# Redesigning a minibinder against a Eubacteriales nucleotidyltransferase

An arginine on a target helix stood out at this site, offering its charged tip to binder aspartates and its long side chain to a binder tyrosine. The target was a predicted nucleotidyltransferase from Eubacteriales, or possibly one domain of it.

Target sequence: MKIDESISFLEGTTKTFIAEKIQYLISRIPDLEYIILFGSYARTEQTIKSDIDLMAITSCIPDRLLRGDLCSEFDEENIDLVFYDIETFRNSECLLVSQVKKEGIVLWKKK

Starting 71-residue minibinder: MESLLEFVEENPELYQAMREFIADWERQGFNPSEIDAVDNELYSQMPKADRKKYYYTVDDSDIEEVIEELA

The predicted pose of the binder on its target:
């Protein structure tokens, strides 16, 4: 499965890494609708020390055990993973969601 | 920081985000006992440095305390 060409601006090893994490998320999250890149990587302002910021949009928020396991696993690889159900994402006016709506790059979308 | 509620109250941006989230969610008819949405919102709005230990240190009763105070 090919990762969205929208991240073609990233170095090849970073693209491969992100693509592998996307496939992992797809396999672990049954209600996954979107995966969105945001933060410094989406703004092309990343440094070698920057965390990768990913938002997983789901039709139903995953239970605490799954969210906690995934967030912990991804944190060990310097990925900040956050979740939103699709309705909360659409309706929220909070700063985080507003920033993602403005700068986010959709890496994967359920067909 | 002694408790989740104290942490929230001492972080103005988190406090405001959680007040607005809970008020809006209650207005839309959510049941306050459905804590997964509040749990996720707390984690997501929390400063990145504080997220690393969130799931290890915060349990359902901590989240319920926040809901009760802010609802």
């Amino acid at each position: 499965m090919k990762i969205d060409e929208s991240i073609s601006f990233l170095e090849g090893t970073t693209k491969t890494f992100i693509a592998e994490k996307i496939q992992y998320l797809i396999s672990r999250i049954p209600d996954l609708e979107y995966i969105i890149l945001f933060g410094s990587y989406a703004r092309t302002e990343q440094t070698i020390k920057s965390d990768i910021d990913l938002m997983a949009i789901t039709s139903c928020i995953p239970d605490r055990l799954l969210r906690g396991d995934l967030c912990s696993e991804f944190d060990e690889e310097n990925i900040d993973l956050v979740f939103y159900d699709i309705e909360t994402f659409r309706n929220s006016e909070c700063l985080l969601v507003s920033q993602v709506k403005k700068e986010g790059i959709v890496l994967w979308k359920k067909k | 920081m002694e408790s989740l509620l104290e942490f929230v109250e001492e972080n103005p941006e988190l406090y405001q985000a959680m007040r607005e989230f809970i008020a809006d969610w209650e207005r839309q008819g959510f049941n306050p006992s459905e804590i997964d949405a509040v749990d996720n919102e707390l984690y997501s709005q929390m400063p990145k440095a504080d997220r690393k230990k969130y799931y290890y240190t915060v349990d359902d009763s901590d989240i319920e305390e926040v809901i009760e105070e802010l609802a």

That arginine, Arg67, shared its helix with Arg64, Cys71 and Asp75, near a target strand running through Asp80 to Asp85. The binder covered this surface mainly with helices 3 and 4. All structures and changes in binding here came from computation, not experiment.

## Round 1: Positions 40 and 44

Mutating asparagine 40 to aspartate and serine 44 to leucine, both in binder helix 3, weakened predicted binding. Asn40 had hydrogen-bonded to the backbone of target Phe83. Aspartate, lacking the amide donor, traded that bond for a salt bridge with target Arg67. Leu44 added packing against target Tyr84 and Leu96, but the pair was dropped, and the starting design remained the parent sequence.

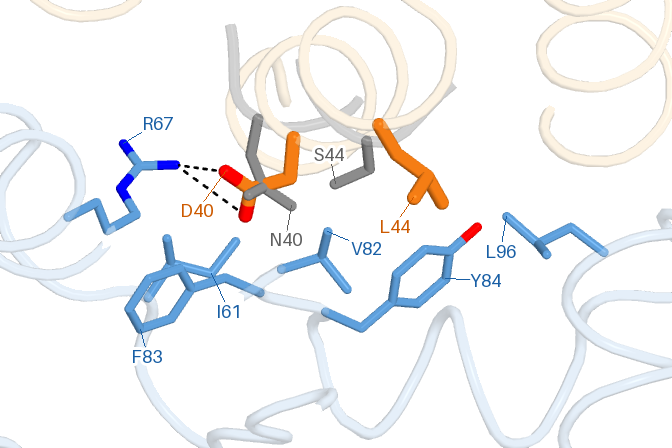
Asparagine 40 to aspartate and serine 44 to leucine near target Arg67, Phe83 and Tyr84, with old side chains gray, new ones orange and target residues blue. In every panel, a dashed line is a polar contact in that particular model; some don't hold up in repeat predictions, and the text doesn't count them.

## Round 2: Positions 44 and 54

Serine 44 to leucine with tyrosine 54 to glutamate was predicted to diminish binding greatly. Ser44 had rested against target Val82, while Tyr54 in helix 4 only grazed target Arg64. The variant could not be placed reliably, so contacts offered no explanation.

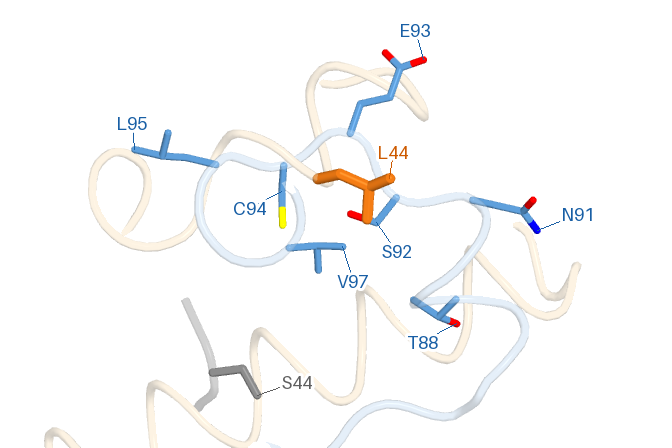
Serine 44 to leucine, overlaid on the parent's pose, with target Thr88, Cys94 and Leu95.

## Round 3: Positions 55 and 56

With tyrosine 55 to threonine and tyrosine 56 to valine, the modelled interface deteriorated sharply, leaving no dependable pose. Tyr55 had lain across target Arg64, Arg67, Gly68 and Cys71, and Tyr56 had hydrogen-bonded to target Ser72. Short, branched side chains probably could not cover that surface, and they also suit helices less well.

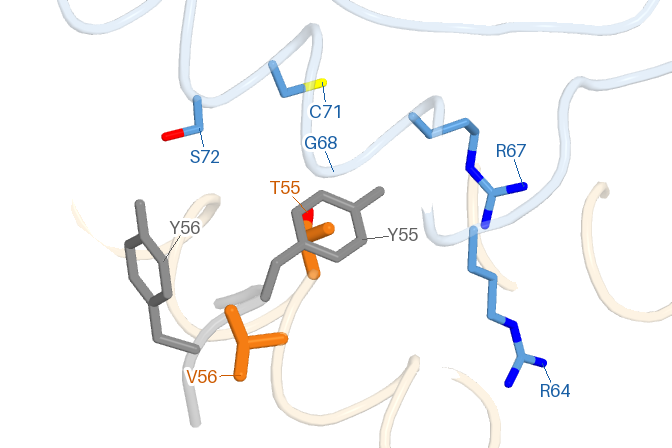
Tyrosine 55 to threonine and tyrosine 56 to valine beside target Arg67, Gly68 and Ser72.

## Round 4: Positions 45 and 55

Glutamine 45 to methionine plus tyrosine 55 to arginine made predicted binding far weaker. No trustworthy complex emerged. Methionine removed the amide that had bonded to target Tyr84, and Arg55 may have been repelled by target Arg64 and Arg67.

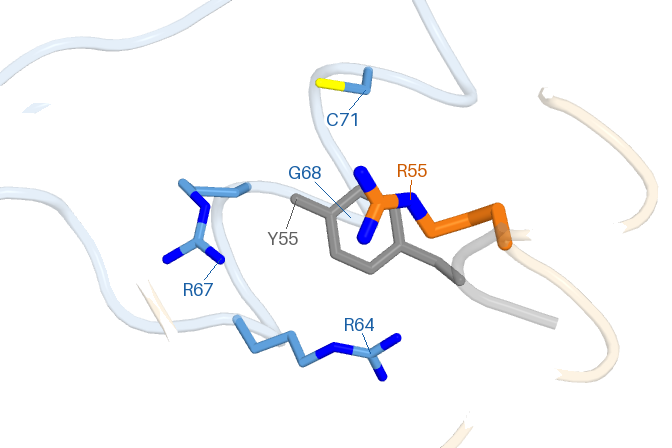
Tyrosine 55 to arginine near target Arg64 and Arg67.

## Round 5: Positions 43 and 56

Changing tyrosine 43 to phenylalanine and tyrosine 56 to valine greatly weakened predicted binding, and the binder's placement became uncertain. Tyr43 had touched target Cys71, and Tyr56 had bonded to target Ser72. Both mutations removed a hydroxyl, and either could have been responsible.

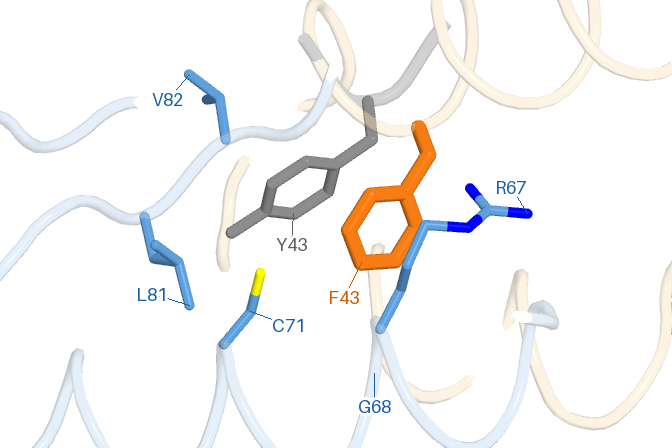
Tyrosine 43 to phenylalanine beside target Cys71 and Val82.

## Round 6: Positions 41 and 43

After glutamate 41 to leucine and tyrosine 43 to phenylalanine, the modelled interface deteriorated severely. Leucine could not reproduce Glu41's hydrogen bond to target Tyr84, although without a credible pose that remained only a possible cause.

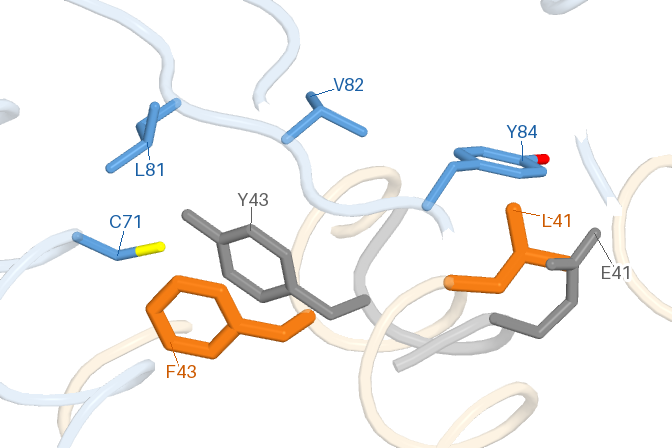
Glutamate 41 to leucine and tyrosine 43 to phenylalanine with target Cys71 and Tyr84.

## Round 7: Positions 21 and 43

Phenylalanine 21 to tryptophan and tyrosine 43 to glutamate were predicted to diminish binding. Trp21 reached target Cys94 from helix 2. Glu43 exchanged packing on target Cys71 for a salt bridge with target Arg67, while binder Asp36 lost its own. The new acid perhaps competed for an arginine that was already well served.

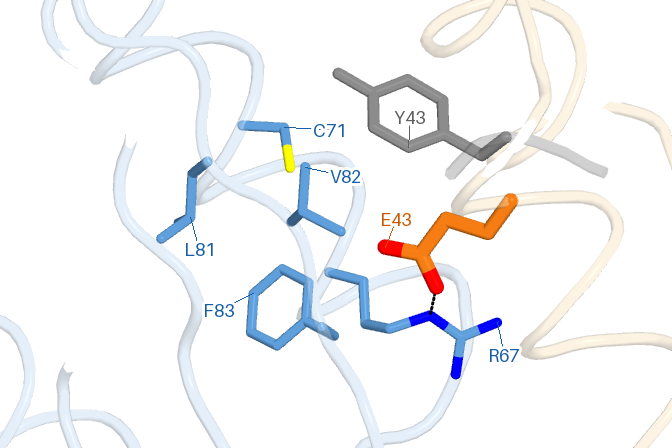
Tyrosine 43 to glutamate near target Arg67 and Cys71.

## Round 8: Positions 45 and 63

Glutamine 45 to histidine, paired with isoleucine 63 to valine in helix 5, gave weaker predicted binding. Neither new residue held a steady contact with the target. Gln45's hydrogen bond to target Tyr84 disappeared, and binder Tyr55 came off target Arg67, either of which may have mattered.

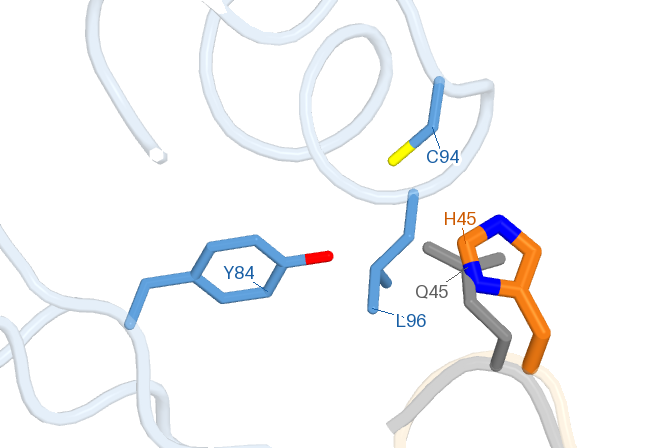
Glutamine 45 to histidine with target Tyr84, Cys94 and Leu96.

## Round 9: Positions 37 and 44

Alanine 37 to arginine and serine 44 to alanine, both in helix 3, were predicted to boost binding. Ala37 had made no lasting contact, whereas the long, positive arginine formed salt bridges with target Asp85 and Glu87. Ala44, small and helix-friendly, kept the contact with target Val82 and added Tyr84. Charge pairing and nonpolar packing could each have helped, and both mutations entered the parent sequence.

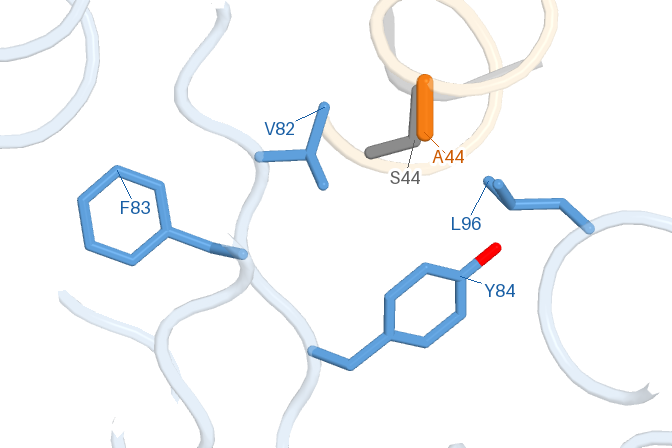
Serine 44 to alanine beside target Val82 and Tyr84.

## Round 10: Positions 37 and 48

Arginine 37 to phenylalanine with lysine 48 to tyrosine left predicted binding about unchanged. Phe37 replaced salt bridges with packing against target Ile61 and Asp85. Tyr48 in helix 4 gave up bridges to target Asp53 and Asp80 but hydrogen-bonded to target Asp51 and Asp75. Gains apparently offset losses, and the parent sequence was kept.

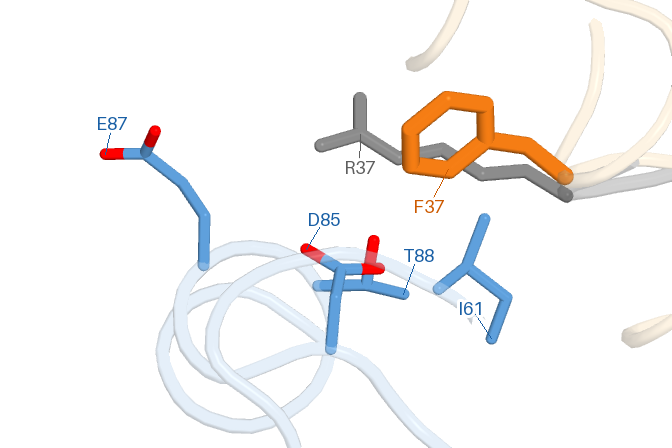
Arginine 37 to phenylalanine near target Ile61, Asp85 and Glu87.

## Round 11: Positions 41 and 51

With glutamate 41 to leucine and arginine 51 to glutamine, the modelled interface deteriorated. Glu41 had both leaned on and hydrogen-bonded to target Tyr84, which leucine merely brushed. Gln51 lost the arginine's faint contact with target Asp80 and Val82. As in round 6, a polar partner for Tyr84 seemed useful, though neither round isolated it.

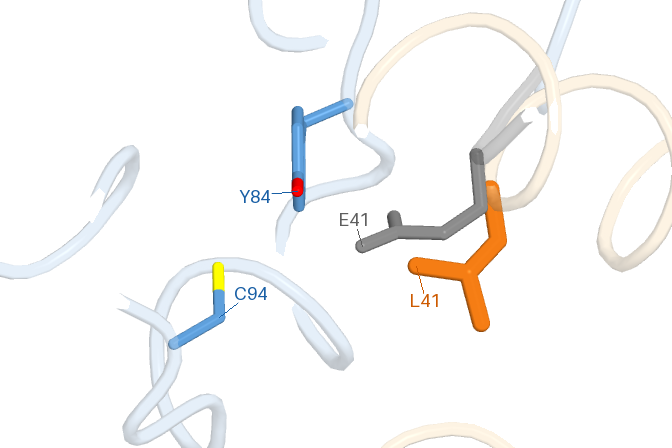
Glutamate 41 to leucine beside target Tyr84 and Cys94.

## Round 12: Positions 24 and 52

Aspartate 24 to glutamate and lysine 52 to arginine made predicted binding stronger. Position 24 in helix 2 had no stable target contact before or after. Arg52 in helix 4 preserved lysine's salt bridge to target Asp75 and also packed against it. Its broad guanidinium group plausibly fitted better, though Glu24 may have contributed indirectly. Binder Tyr43 and Ala44 lost their packing on target Val82, but both mutations were carried forward.

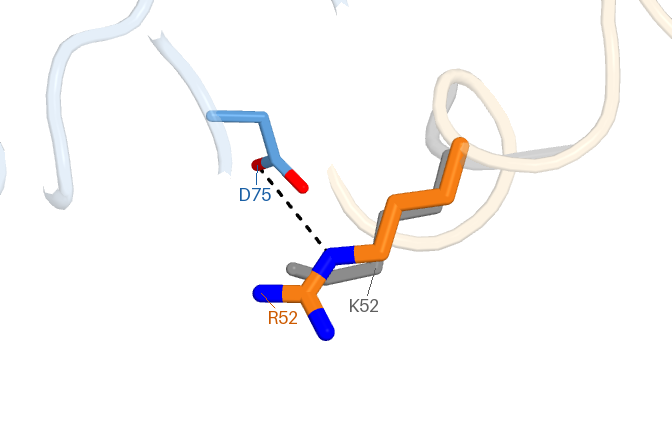
Lysine 52 to arginine beside target Asp75.

## Round 13: Positions 21 and 28

Phenylalanine 21 to histidine and glutamine 28 to asparagine, both in helix 2, were predicted to diminish binding. Phe21 had rested on target Thr88, while His21 contacted target Ser92 and Cys94, hydrogen-bonding to the serine. The shorter Asn28 lost a glancing contact with target Asn91. The new polar bond perhaps did not repay these losses.

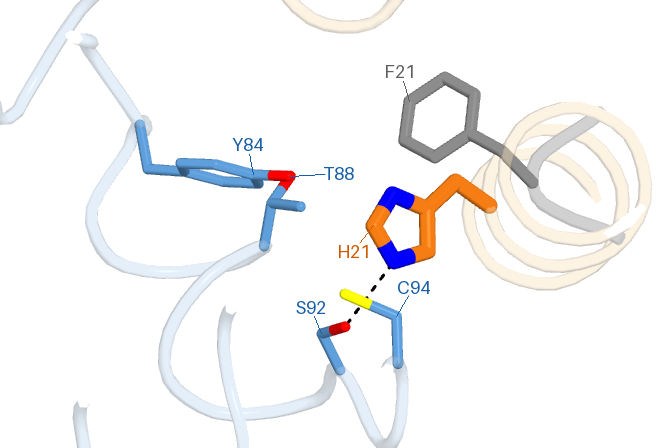
Phenylalanine 21 to histidine near target Thr88, Ser92 and Cys94.

## Round 14: Positions 40 and 54

Asparagine 40 to lysine with tyrosine 54 to glutamate left predicted binding much weaker and the pose unresolved. Asn40 had nestled among target Ile61, Arg67 and Phe83, where a long cation might meet crowding and repulsion. However, Glu54 had also accompanied the large drop in round 2, so lysine could not be singled out.

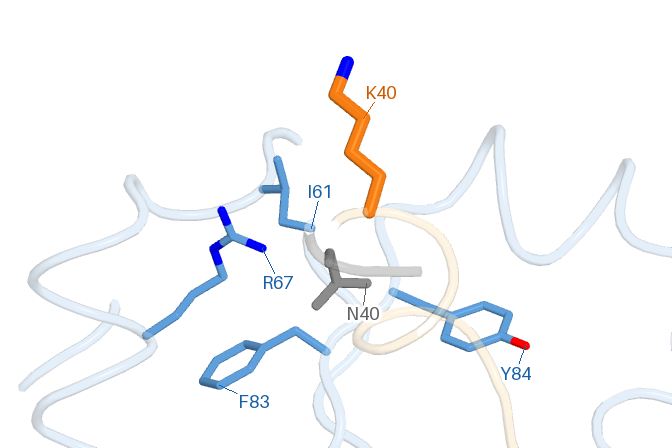
Asparagine 40 to lysine among target Ile61, Arg67 and Phe83.

## Round 15: Positions 45 and 51

After glutamine 45 to histidine and arginine 51 to lysine, predicted binding held roughly steady. Both positions had been marginal contacts. His45 now packed against target Leu96, and Lys51 formed a salt bridge with target Asp80. Binder Asn40, however, lost its bond to the target Phe83 backbone and some packing, possibly cancelling the gains. Neither mutation was kept.

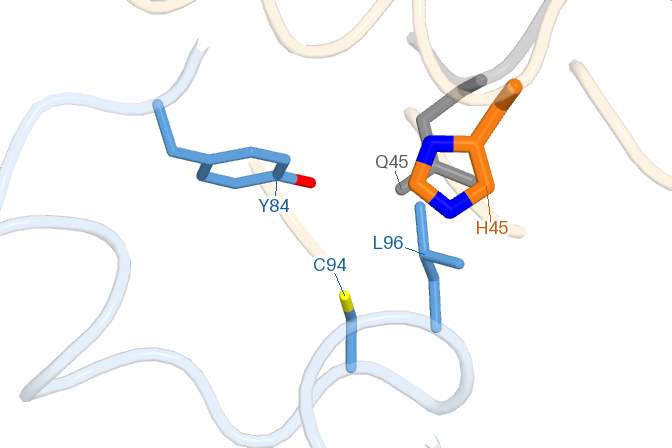
Glutamine 45 to histidine near target Tyr84 and Leu96.

## Round 16: Positions 28 and 45

Glutamine 28 to asparagine plus glutamine 45 to histidine was predicted to diminish binding greatly. His45 again met target Leu96, Asn28 had no steady partner, and binder Tyr55 lost its packing on target Arg67. These modest shifts did not explain so large a drop.

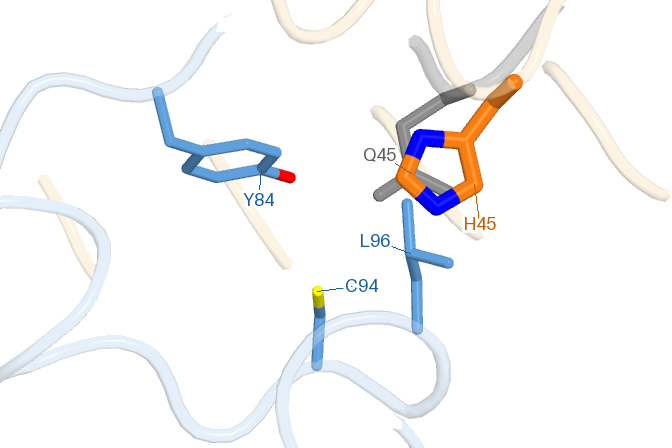
Glutamine 45 to histidine beside target Tyr84, Cys94 and Leu96.

## The final design

The best design came from round 12 and carried Glu24, Arg37, Ala44 and Arg52. Its interface was modelled with confidence, and its predicted binding was far stronger than the starting design's.

Final sequence: MESLLEFVEENPELYQAMREFIAEWERQGFNPSEIDRVDNELYAQMPKADRRKYYYTVDDSDIEEVIEELA

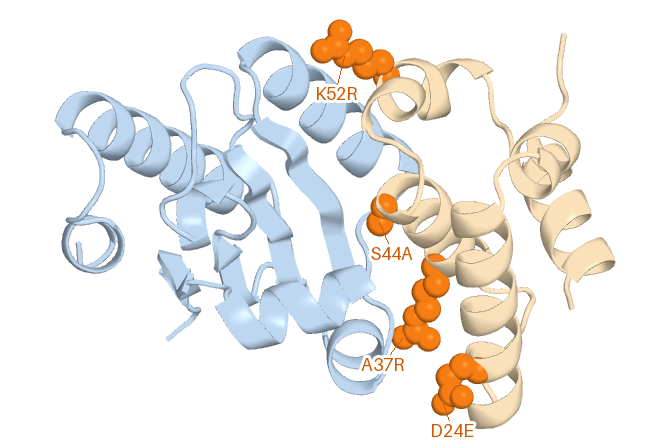
The final complex, with the target pale blue, the binder pale orange and side chains that differ from the start as orange spheres.

## What this target wants from a binder

The predictions favored matching charge patch by patch. Binder Asp36 and Asp39 faced the target's Arg64 and Arg67 patch, while binder Arg37 met target Asp85 and Glu87, Lys48 met target Asp80, and Arg52 met target Asp75. Aromatics at binder positions 37 and 48 were tolerated together, without a gain.

Between these patches, the models favored an amide at binder position 40 for the target Phe83 backbone, and glutamate at 41 and a small alanine at 44 for target Tyr84. Binder tyrosines at 43, 55 and 56 covered the target helix, and Phe21 rested on target Thr88.

Because mutations came in pairs, individual blame stayed uncertain. The predictions nevertheless argued against replacing those tyrosines, charging binder position 40, or introducing leucine at 41 or 44, glutamate at 54 or asparagine at 28.